# Side-chain substitutions in a minibinder against a bacterial DUF1805 protein

A proline in a surface loop was the most distinctive residue of the site examined on the target, a bacterial DUF1805 domain-containing protein. A methionine lay on the adjoining strand, and nearby helices presented leucines and acidic side chains.

Target sequence: MTNLPIAQQRQLMTPFGPAVGASYEWQGGQYCAIHTTNGVVGCGIYDLNCANEFGMAFAIAKGTPEHPLRQPEDLLEAKIVGVSTKASEFGIKIGMSGLDALEKLMVRGS

Starting minibinder, 93 residues: SEDSNPEAVEEFVEKIRGAVPNMLRQIGMEEAARRFRRIMRRNRGSFGSLRQILEFVAEVLVELGVPEDDRQEMMRMLRIRRRHHIRKRRARR

Predicted starting complex, target first:
Amino acid sequence: MTNLPIAQQRQLMTPFGPAVGASYEWQGGQYCAIHTTNGVVGCGIYDLNCANEFGMAFAIAKGTPEHPLRQPEDLLEAKIVGVSTKASEFGIKIGMSGLDALEKLMVRGS
Amino acid sequence: SEDSNPEAVEEFVEKIRGAVPNMLRQIGMEEAARRFRRIMRRNRGSFGSLRQILEFVAEVLVELGVPEDDRQEMMRMLRIRRRHHIRKRRARR
Repeated sequence: MTNLPIAQQRQLMTPFGPAVGASYEWQGGQYCAIHTTNGVVGCGIYDLNCANEFGMAFAIAKGTPEHPLRQPEDLLEAKIVGVSTKASEFGIKIGMSGLDALEKLMVRGS
Repeated sequence: SEDSNPEAVEEFVEKIRGAVPNMLRQIGMEEAARRFRRIMRRNRGSFGSLRQILEFVAEVLVELGVPEDDRQEMMRMLRIRRRHHIRKRRARR
């Protein structure tokens, strides 16, 4: 049986305000991301070179076999392993959790 | 354990007092957000653990009339915050 990919976008309730959670699942892969007005916390499929070229704030989280990144909420406990230049200006650093990165994007002065 | 550490409990109560009203406002329940803050203030010091705090919050959200789907989403987020809170405190030691 062959199923077409399922893409979902929904309003995501976060402790820091509303965001948009996006997920896409296809044969052999998936991505998810949390989009805010200031930037994105996303999985490893996002390209930091592109983010840097266009001045976009992207924080890239890495999953593990025990904690795969399939839904936006999965990003919150994952480790940030990539930070665009713009994202670093918000104080986002490699080694943070996705929750920490999200707070930096959404809470002024955090 | 960190879940029952008095300092961890006190810190987490303060996080909850900010996070839950923020989430209630996101679903248009501003009066519930105000009532929640008052309820948490009246119950300051009543918790022996982070788990007890989350159990109490779940009950209060039912009492405030928060729809089940929203309660489930909020509690999922708060359980993530609890795990994160414990992790960060352990890293201090």

Binder helix 1 lay against the target loop around Pro15, while helix 4 ran from target Met13 past Leu76 and Glu77 to Leu99 and Asp100. All structures and outcomes were computed, and none came from an experiment. Each variant was made from, and compared with, the best design so far, termed the reference.

1. E73W and R76H altered helix 4, where binder Glu73 had touched target Met13 and hydrogen-bonded to its backbone, and binder Arg76 had rested on the target's own Glu73. The change decreased predicted affinity. Trp73 kept the hydrogen bond and also reached target Leu12, Glu73 and Leu76, but His76 only grazed target Glu77. Losses farther along, including the salt bridge from binder Arg87 to target Glu77, may have outweighed the added packing.

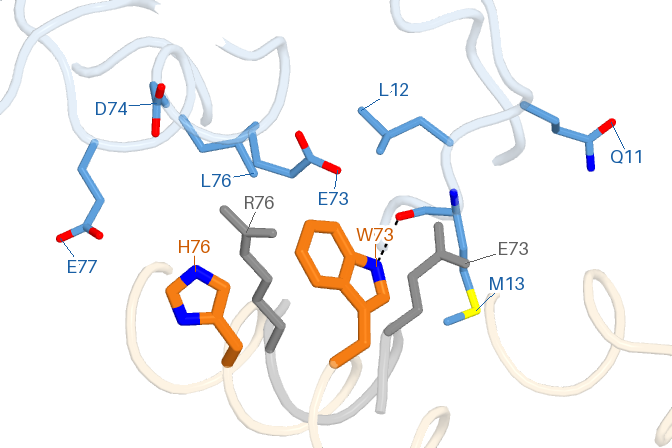
E73W and R76H near target Leu12, Met13, Glu73, Leu76 and Glu77, with old side chains gray, new ones orange and target residues blue. Throughout, dashed lines are the polar contacts of just the one model drawn; the description keeps to bonds found in a majority of the models.

2. N22F and H84D replaced binder Asn22, which hydrogen-bonded to the target's Pro15 backbone, and His84, which bonded to target Ser97 and Asp100. Predicted binding was much weaker. The binder could not be placed reliably. Phenylalanine offers no side-chain hydrogen bond, and aspartate would face the acidic Asp100, so either could have been responsible.

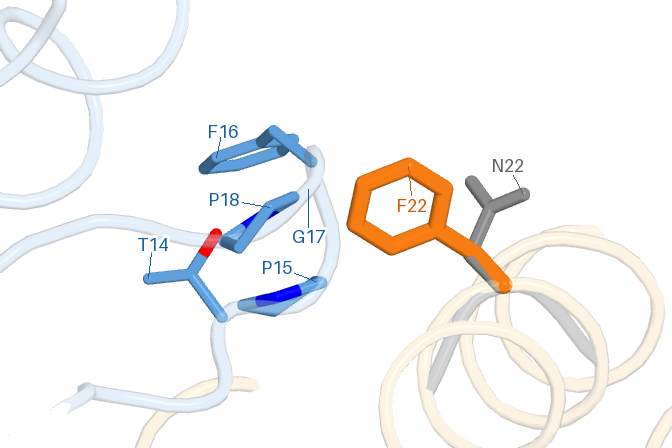
N22F, overlaid on the reference pose, beside target Thr14 to Pro18.

3. I80V and R87V shortened binder Ile80, seated on target Leu76 and Glu77, and Arg87, salt-bridged to that glutamate. This binder was predicted to engage the target less tightly than the reference. Val80 no longer reached Leu76 and Val87 made no lasting contact, suggesting a cost in both packing and charge pairing.

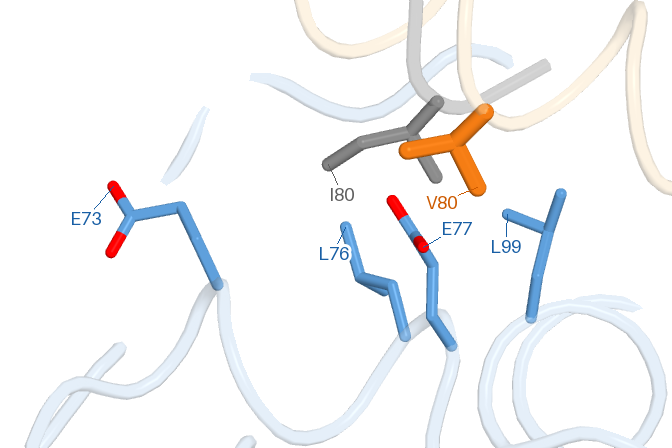
I80V beside target Glu73, Leu76, Glu77 and Leu99.

4. M74I and I80S changed binder Met74, which lay against target Met13, and Ile80, over target Leu76 and Glu77. A large predicted impairment followed. No dependable arrangement emerged, perhaps because serine was too small and polar to cover Leu76, although the branched Ile74 may also have contributed.

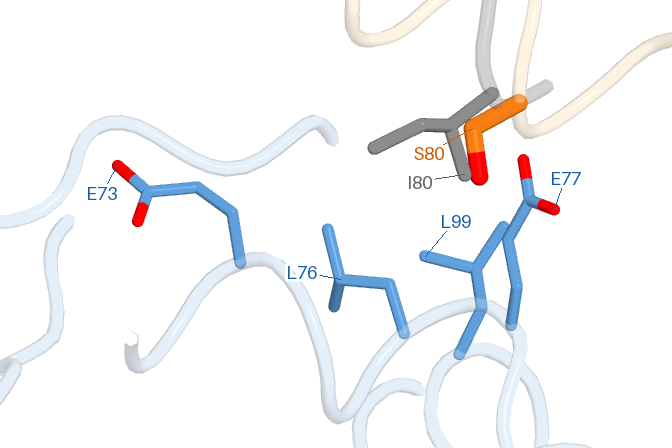
I80S with target Glu73, Leu76, Glu77 and Leu99.

5. Q26Y and E73Q replaced the binder residues that hydrogen-bonded to the target backbone at Thr14 and Met13, respectively. The result was a large loss in computed binding. Tyr26 bonded to target Gln11 and touched Met13 and Pro18, while Gln73 merely rested on Met13. Both backbone bonds were gone, and the new contacts apparently did not compensate.

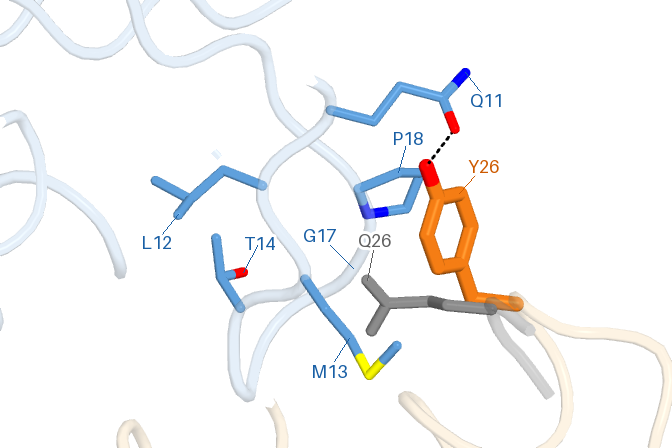
Q26Y among target Gln11, Met13, Thr14 and Pro18.

6. I80H and H84K altered the binder's contact with target Leu76 and Glu77 and its hydrogen-bonding partner for target Ser97 and Asp100. The change sharply decreased predicted affinity. The binder's position was uncertain. Histidine may have been too polar for the leucine, or lysine poorly shaped to bridge serine and aspartate despite its complementary charge.

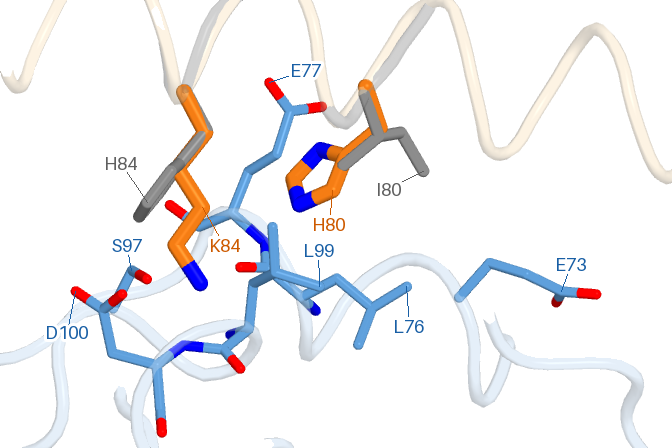
I80H and H84K, overlaid on the reference pose, near target Leu76, Glu77, Ser97 and Asp100.

7. R76Y and I80R replaced binder Arg76, against target Glu73, and Ile80, against target Leu76 and Glu77. Modelled binding was far weaker. No trustworthy contacts could be read, but any attraction between Arg80 and Glu77 seemingly failed to offset the removal of the original side chains.

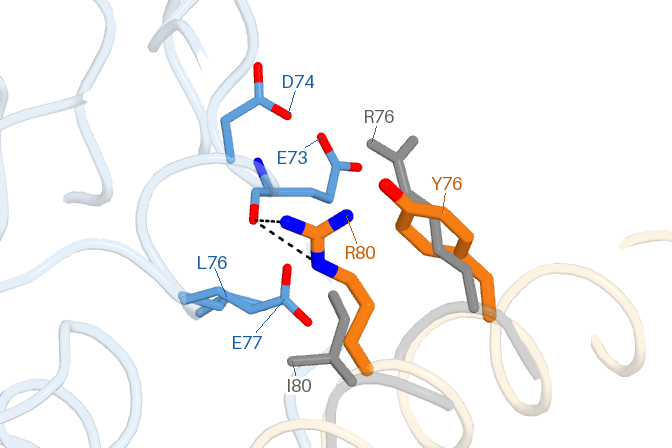
R76Y and I80R near target Glu73, Asp74, Leu76 and Glu77.

8. M74L and H84N changed binder Met74, on target Met13, and His84, which bonded to target Ser97 and Asp100 and touched Leu99. This binder was predicted to engage the target more tightly and became the reference. Leu74 and Asn84 preserved those interactions, while binder Arg81 gained contact with target Leu99 and binder Lys88 settled against Asp100. The more compact side chains may have let helix 4 sit closer, though neither was tested alone.

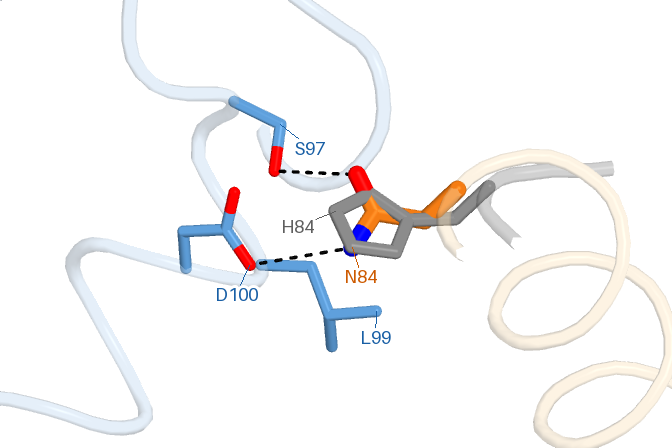
H84N beside target Ser97, Leu99 and Asp100.

9. L74M and K88R restored methionine against target Met13 and replaced the binder lysine that lay against target Asp100 in a salt bridge. Severe impairment of predicted binding followed. Met74 still touched Met13, and Arg88 paired with target Asp100 and Glu103. However, binder Glu73 lost its backbone bond and approached the like-charged target Glu73, suggesting a shift that cost more than the added salt bridge supplied.

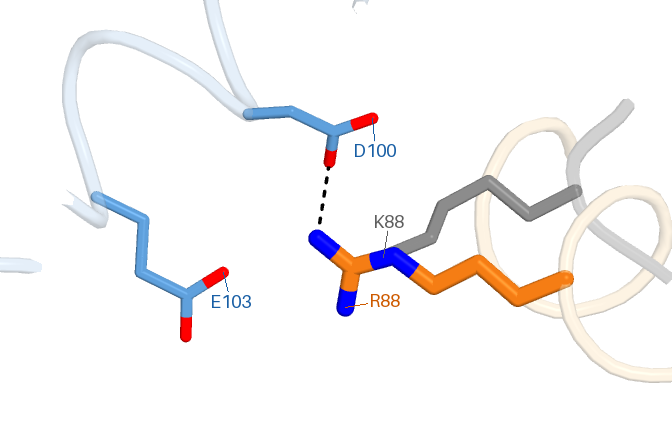
K88R with target Asp100 and Glu103.

10. A19S and Q26L altered helix 1, where binder Ala19 touched target Pro15 and Gln26 bonded to the target's Thr14 backbone. The result was a large predicted loss relative to the reference. No reliable complex was obtained. Leucine could not supply the hydrogen bond, and serine put a hydroxyl beside the nonpolar proline ring; either might have unsettled the helix.

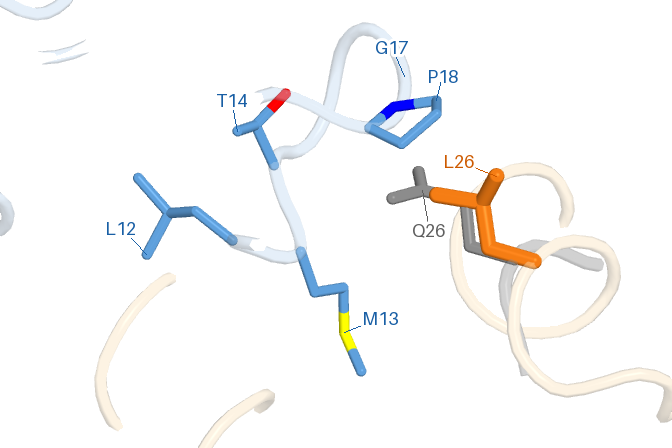
Q26L, overlaid on the reference pose, near target Met13, Thr14, Gly17 and Pro18.

11. N22I and R83K replaced binder Asn22, bonded to the target's Pro15 backbone, and Arg83, salt-bridged to target Glu77. The change greatly decreased computed affinity. The binding geometry was left unresolved. Because lysine kept the positive charge, the nonpolar isoleucine beside the loop backbone was the likelier cause, although this was not isolated.

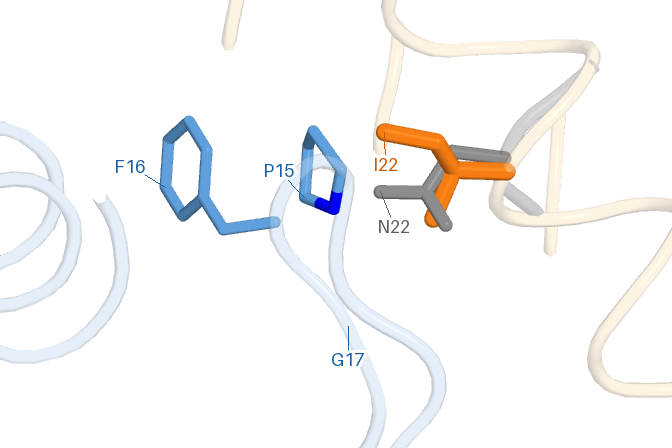
N22I, overlaid on the reference pose, beside target Pro15, Phe16 and Gly17.

12. Q26Y and N84D changed the binder's hydrogen-bonding partners for the target's Thr14 backbone and for its Ser97 and Asp100. Predicted binding was much weaker. Tyr26 again bonded to target Gln11 in place of Thr14. Asp84 kept Ser97 and Leu99 of the target but brought negative charge next to Asp100, probably exchanging a hydrogen bond for repulsion.

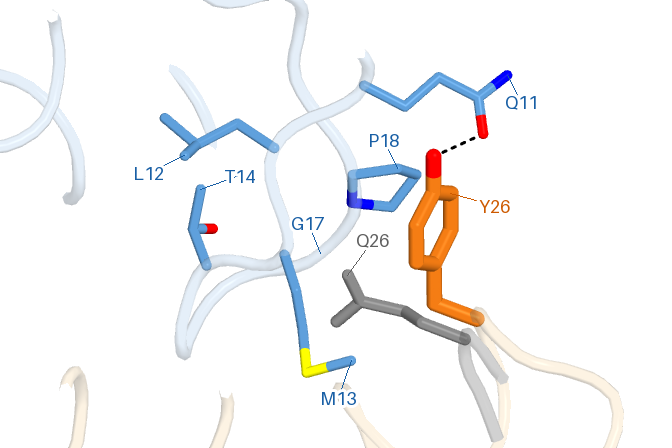
Q26Y with target Gln11, Met13, Thr14 and Pro18.

13. R25E and R34E reversed charges on binder helices 1 and 2, at positions with no persistent target contact. The variant was predicted to engage the target more tightly and became the reference. Neither glutamate made a lasting contact. Binder Ile27 reached target Met13, and binder Asn22 lost its bond to target Pro15, but these shifts did not clearly explain the gain.

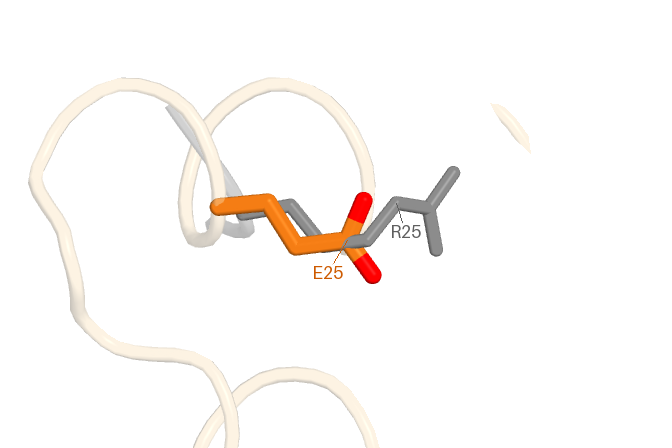
R25E, with no target residue near enough to be drawn.

14. E73Y and I80N replaced binder Glu73, bonded to the target's Met13 backbone, and Ile80, on target Leu76 and Glu77. What followed was a large impairment of modelled binding. The binder had no well-defined placement. As with other polar replacements of Ile80, loss of hydrophobic cover for Leu76 was plausible, though the bulky tyrosine could also have interfered.

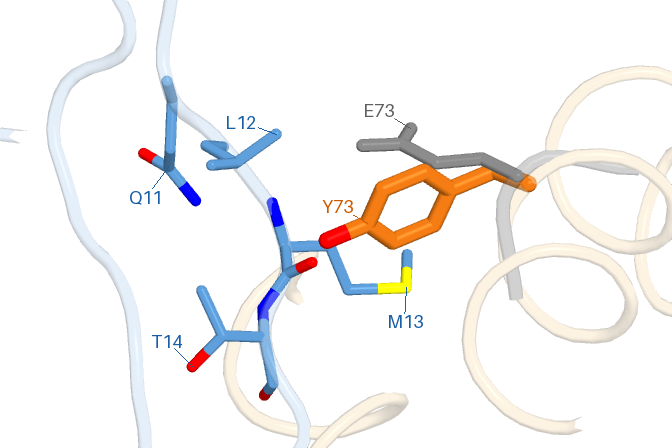
E73Y, overlaid on the reference pose, beside target Gln11 to Thr14.

15. R17L and R81L replaced binder Arg17, on helix 1 without a steady target contact, and Arg81, which lay against target Pro15 and Leu99. The result was a gain in predicted binding, and both substitutions were carried forward. Leu17 likewise found no stable partner and Leu81 only brushed Pro15 and Leu99, while binder Ile27 and Met77 lost touch with target Met13 and Leu12, respectively. The contacts did not account for the gain, though removing a charge beside nonpolar residues may have helped.

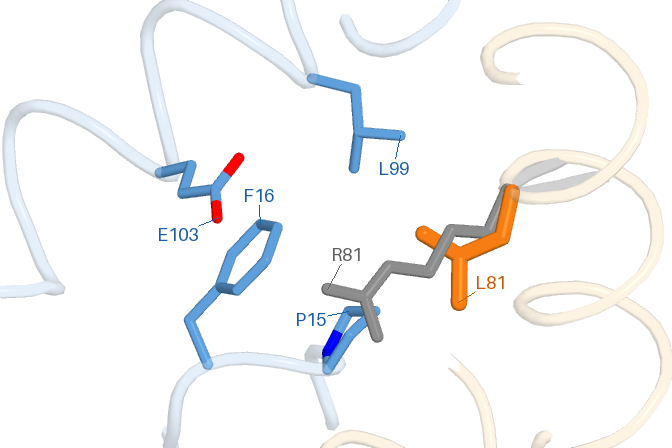
R81L near target Pro15, Phe16, Leu99 and Glu103.

16. Q26N and R83H changed binder Gln26, which bonded to the target's Thr14 backbone and touched its Met13, Gly17 and Pro18, and binder Arg83, paired with target Glu77. The change markedly decreased predicted affinity. Asn26 reached only Pro18, and His83 made a hydrogen bond in place of the salt bridge. Asparagine was apparently too short to deliver its amide to the backbone, and the lost charge pair may have added to the cost.

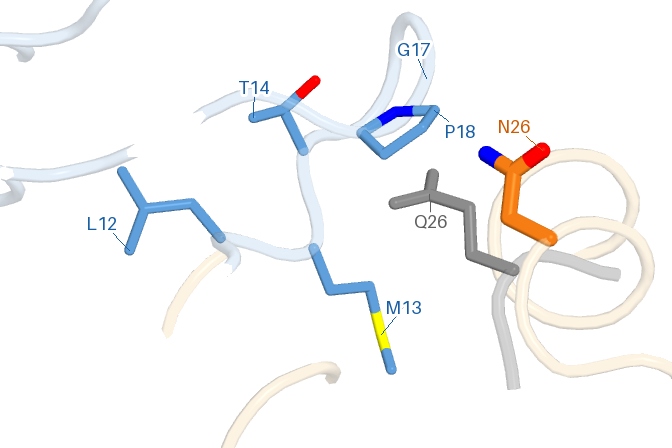
Q26N beside target Met13, Thr14, Gly17 and Pro18.

17. D70F and K88Y placed aromatic rings on helix 4, where binder Asp70 had skimmed target Met13 and Lys88 had paired with target Asp100. Computed binding was weaker. Phe70 also only skimmed Met13, Tyr88 held no steady contact, and binder Arg76 left target Glu73. A salt bridge had seemingly been given up for no useful packing.

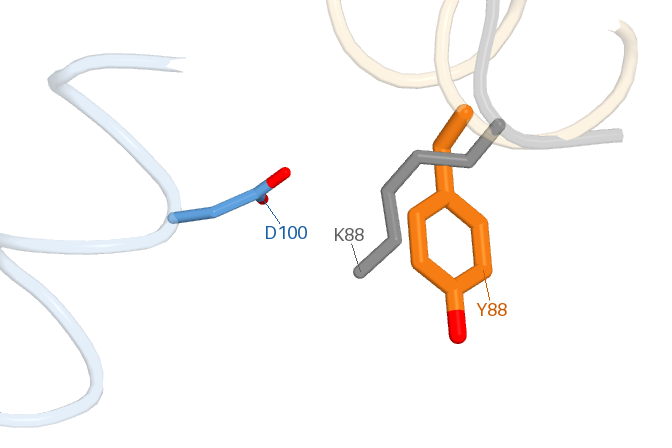
K88Y with target Asp100.

18. N22S and L74K replaced binder Asn22, by then bonded to the target's Gly17 backbone, and Leu74, on target Met13. This binder was predicted to engage the target far less tightly than the reference. Ser22 made only glancing contact with the loop, while Lys74 still lay against Met13. The missing hydrogen bond and a charge on a nonpolar surface were both plausible causes.

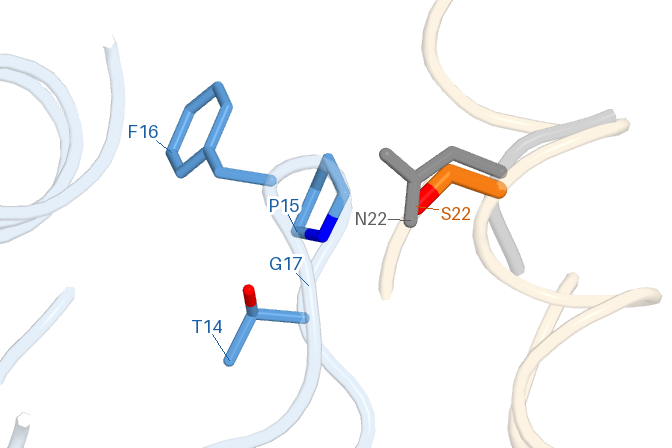
N22S beside target Thr14, Pro15, Phe16 and Gly17.

The best design overall was variant 15, which carried R17L, R25E, R34E, M74L, R81L and H84N. It was predicted to bind far better than the starting design, and its interface was modelled with confidence.

Final sequence: SEDSNPEAVEEFVEKILGAVPNMLEQIGMEEAAERFRRIMRRNRGSFGSLRQILEFVAEVLVELGVPEDDRQELMRMLRILRRNHIRKRRARR

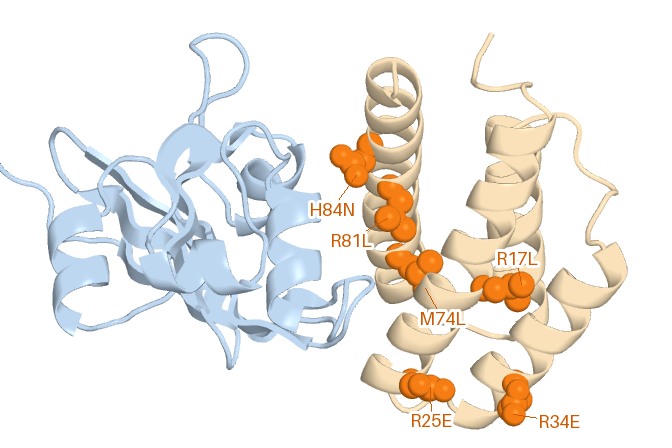
The whole final complex, with the target pale blue, the binder pale orange and side chains that differ from the start as orange spheres.

The predictions favored a nonpolar center bordered by well-fitted polar groups, although paired substitutions left each position's role an inference. Binder Ala19, Met23, Leu74, Met77 and Ile80 covered target Met13, Pro15 and Leu76, flanked by binder Glu73 and Arg76. The target loop was best served by the amides of binder Asn22 and Gln26, each of a length that reached its backbone. On helix 4, neutral Asn84 suited target Ser97 and Asp100, while positive side chains met the target's acids: Arg83 at Glu77, and Arg87 and Lys88 at Asp100.

The predictions disfavored variants with a smaller or polar residue at binder position 80, a charge at 74 or 84, a replacement for either loop-binding amide, or an uncharged residue at 83, 87 or 88. No variant that introduced phenylalanine, tyrosine or tryptophan improved predicted binding, even where the ring found new contacts.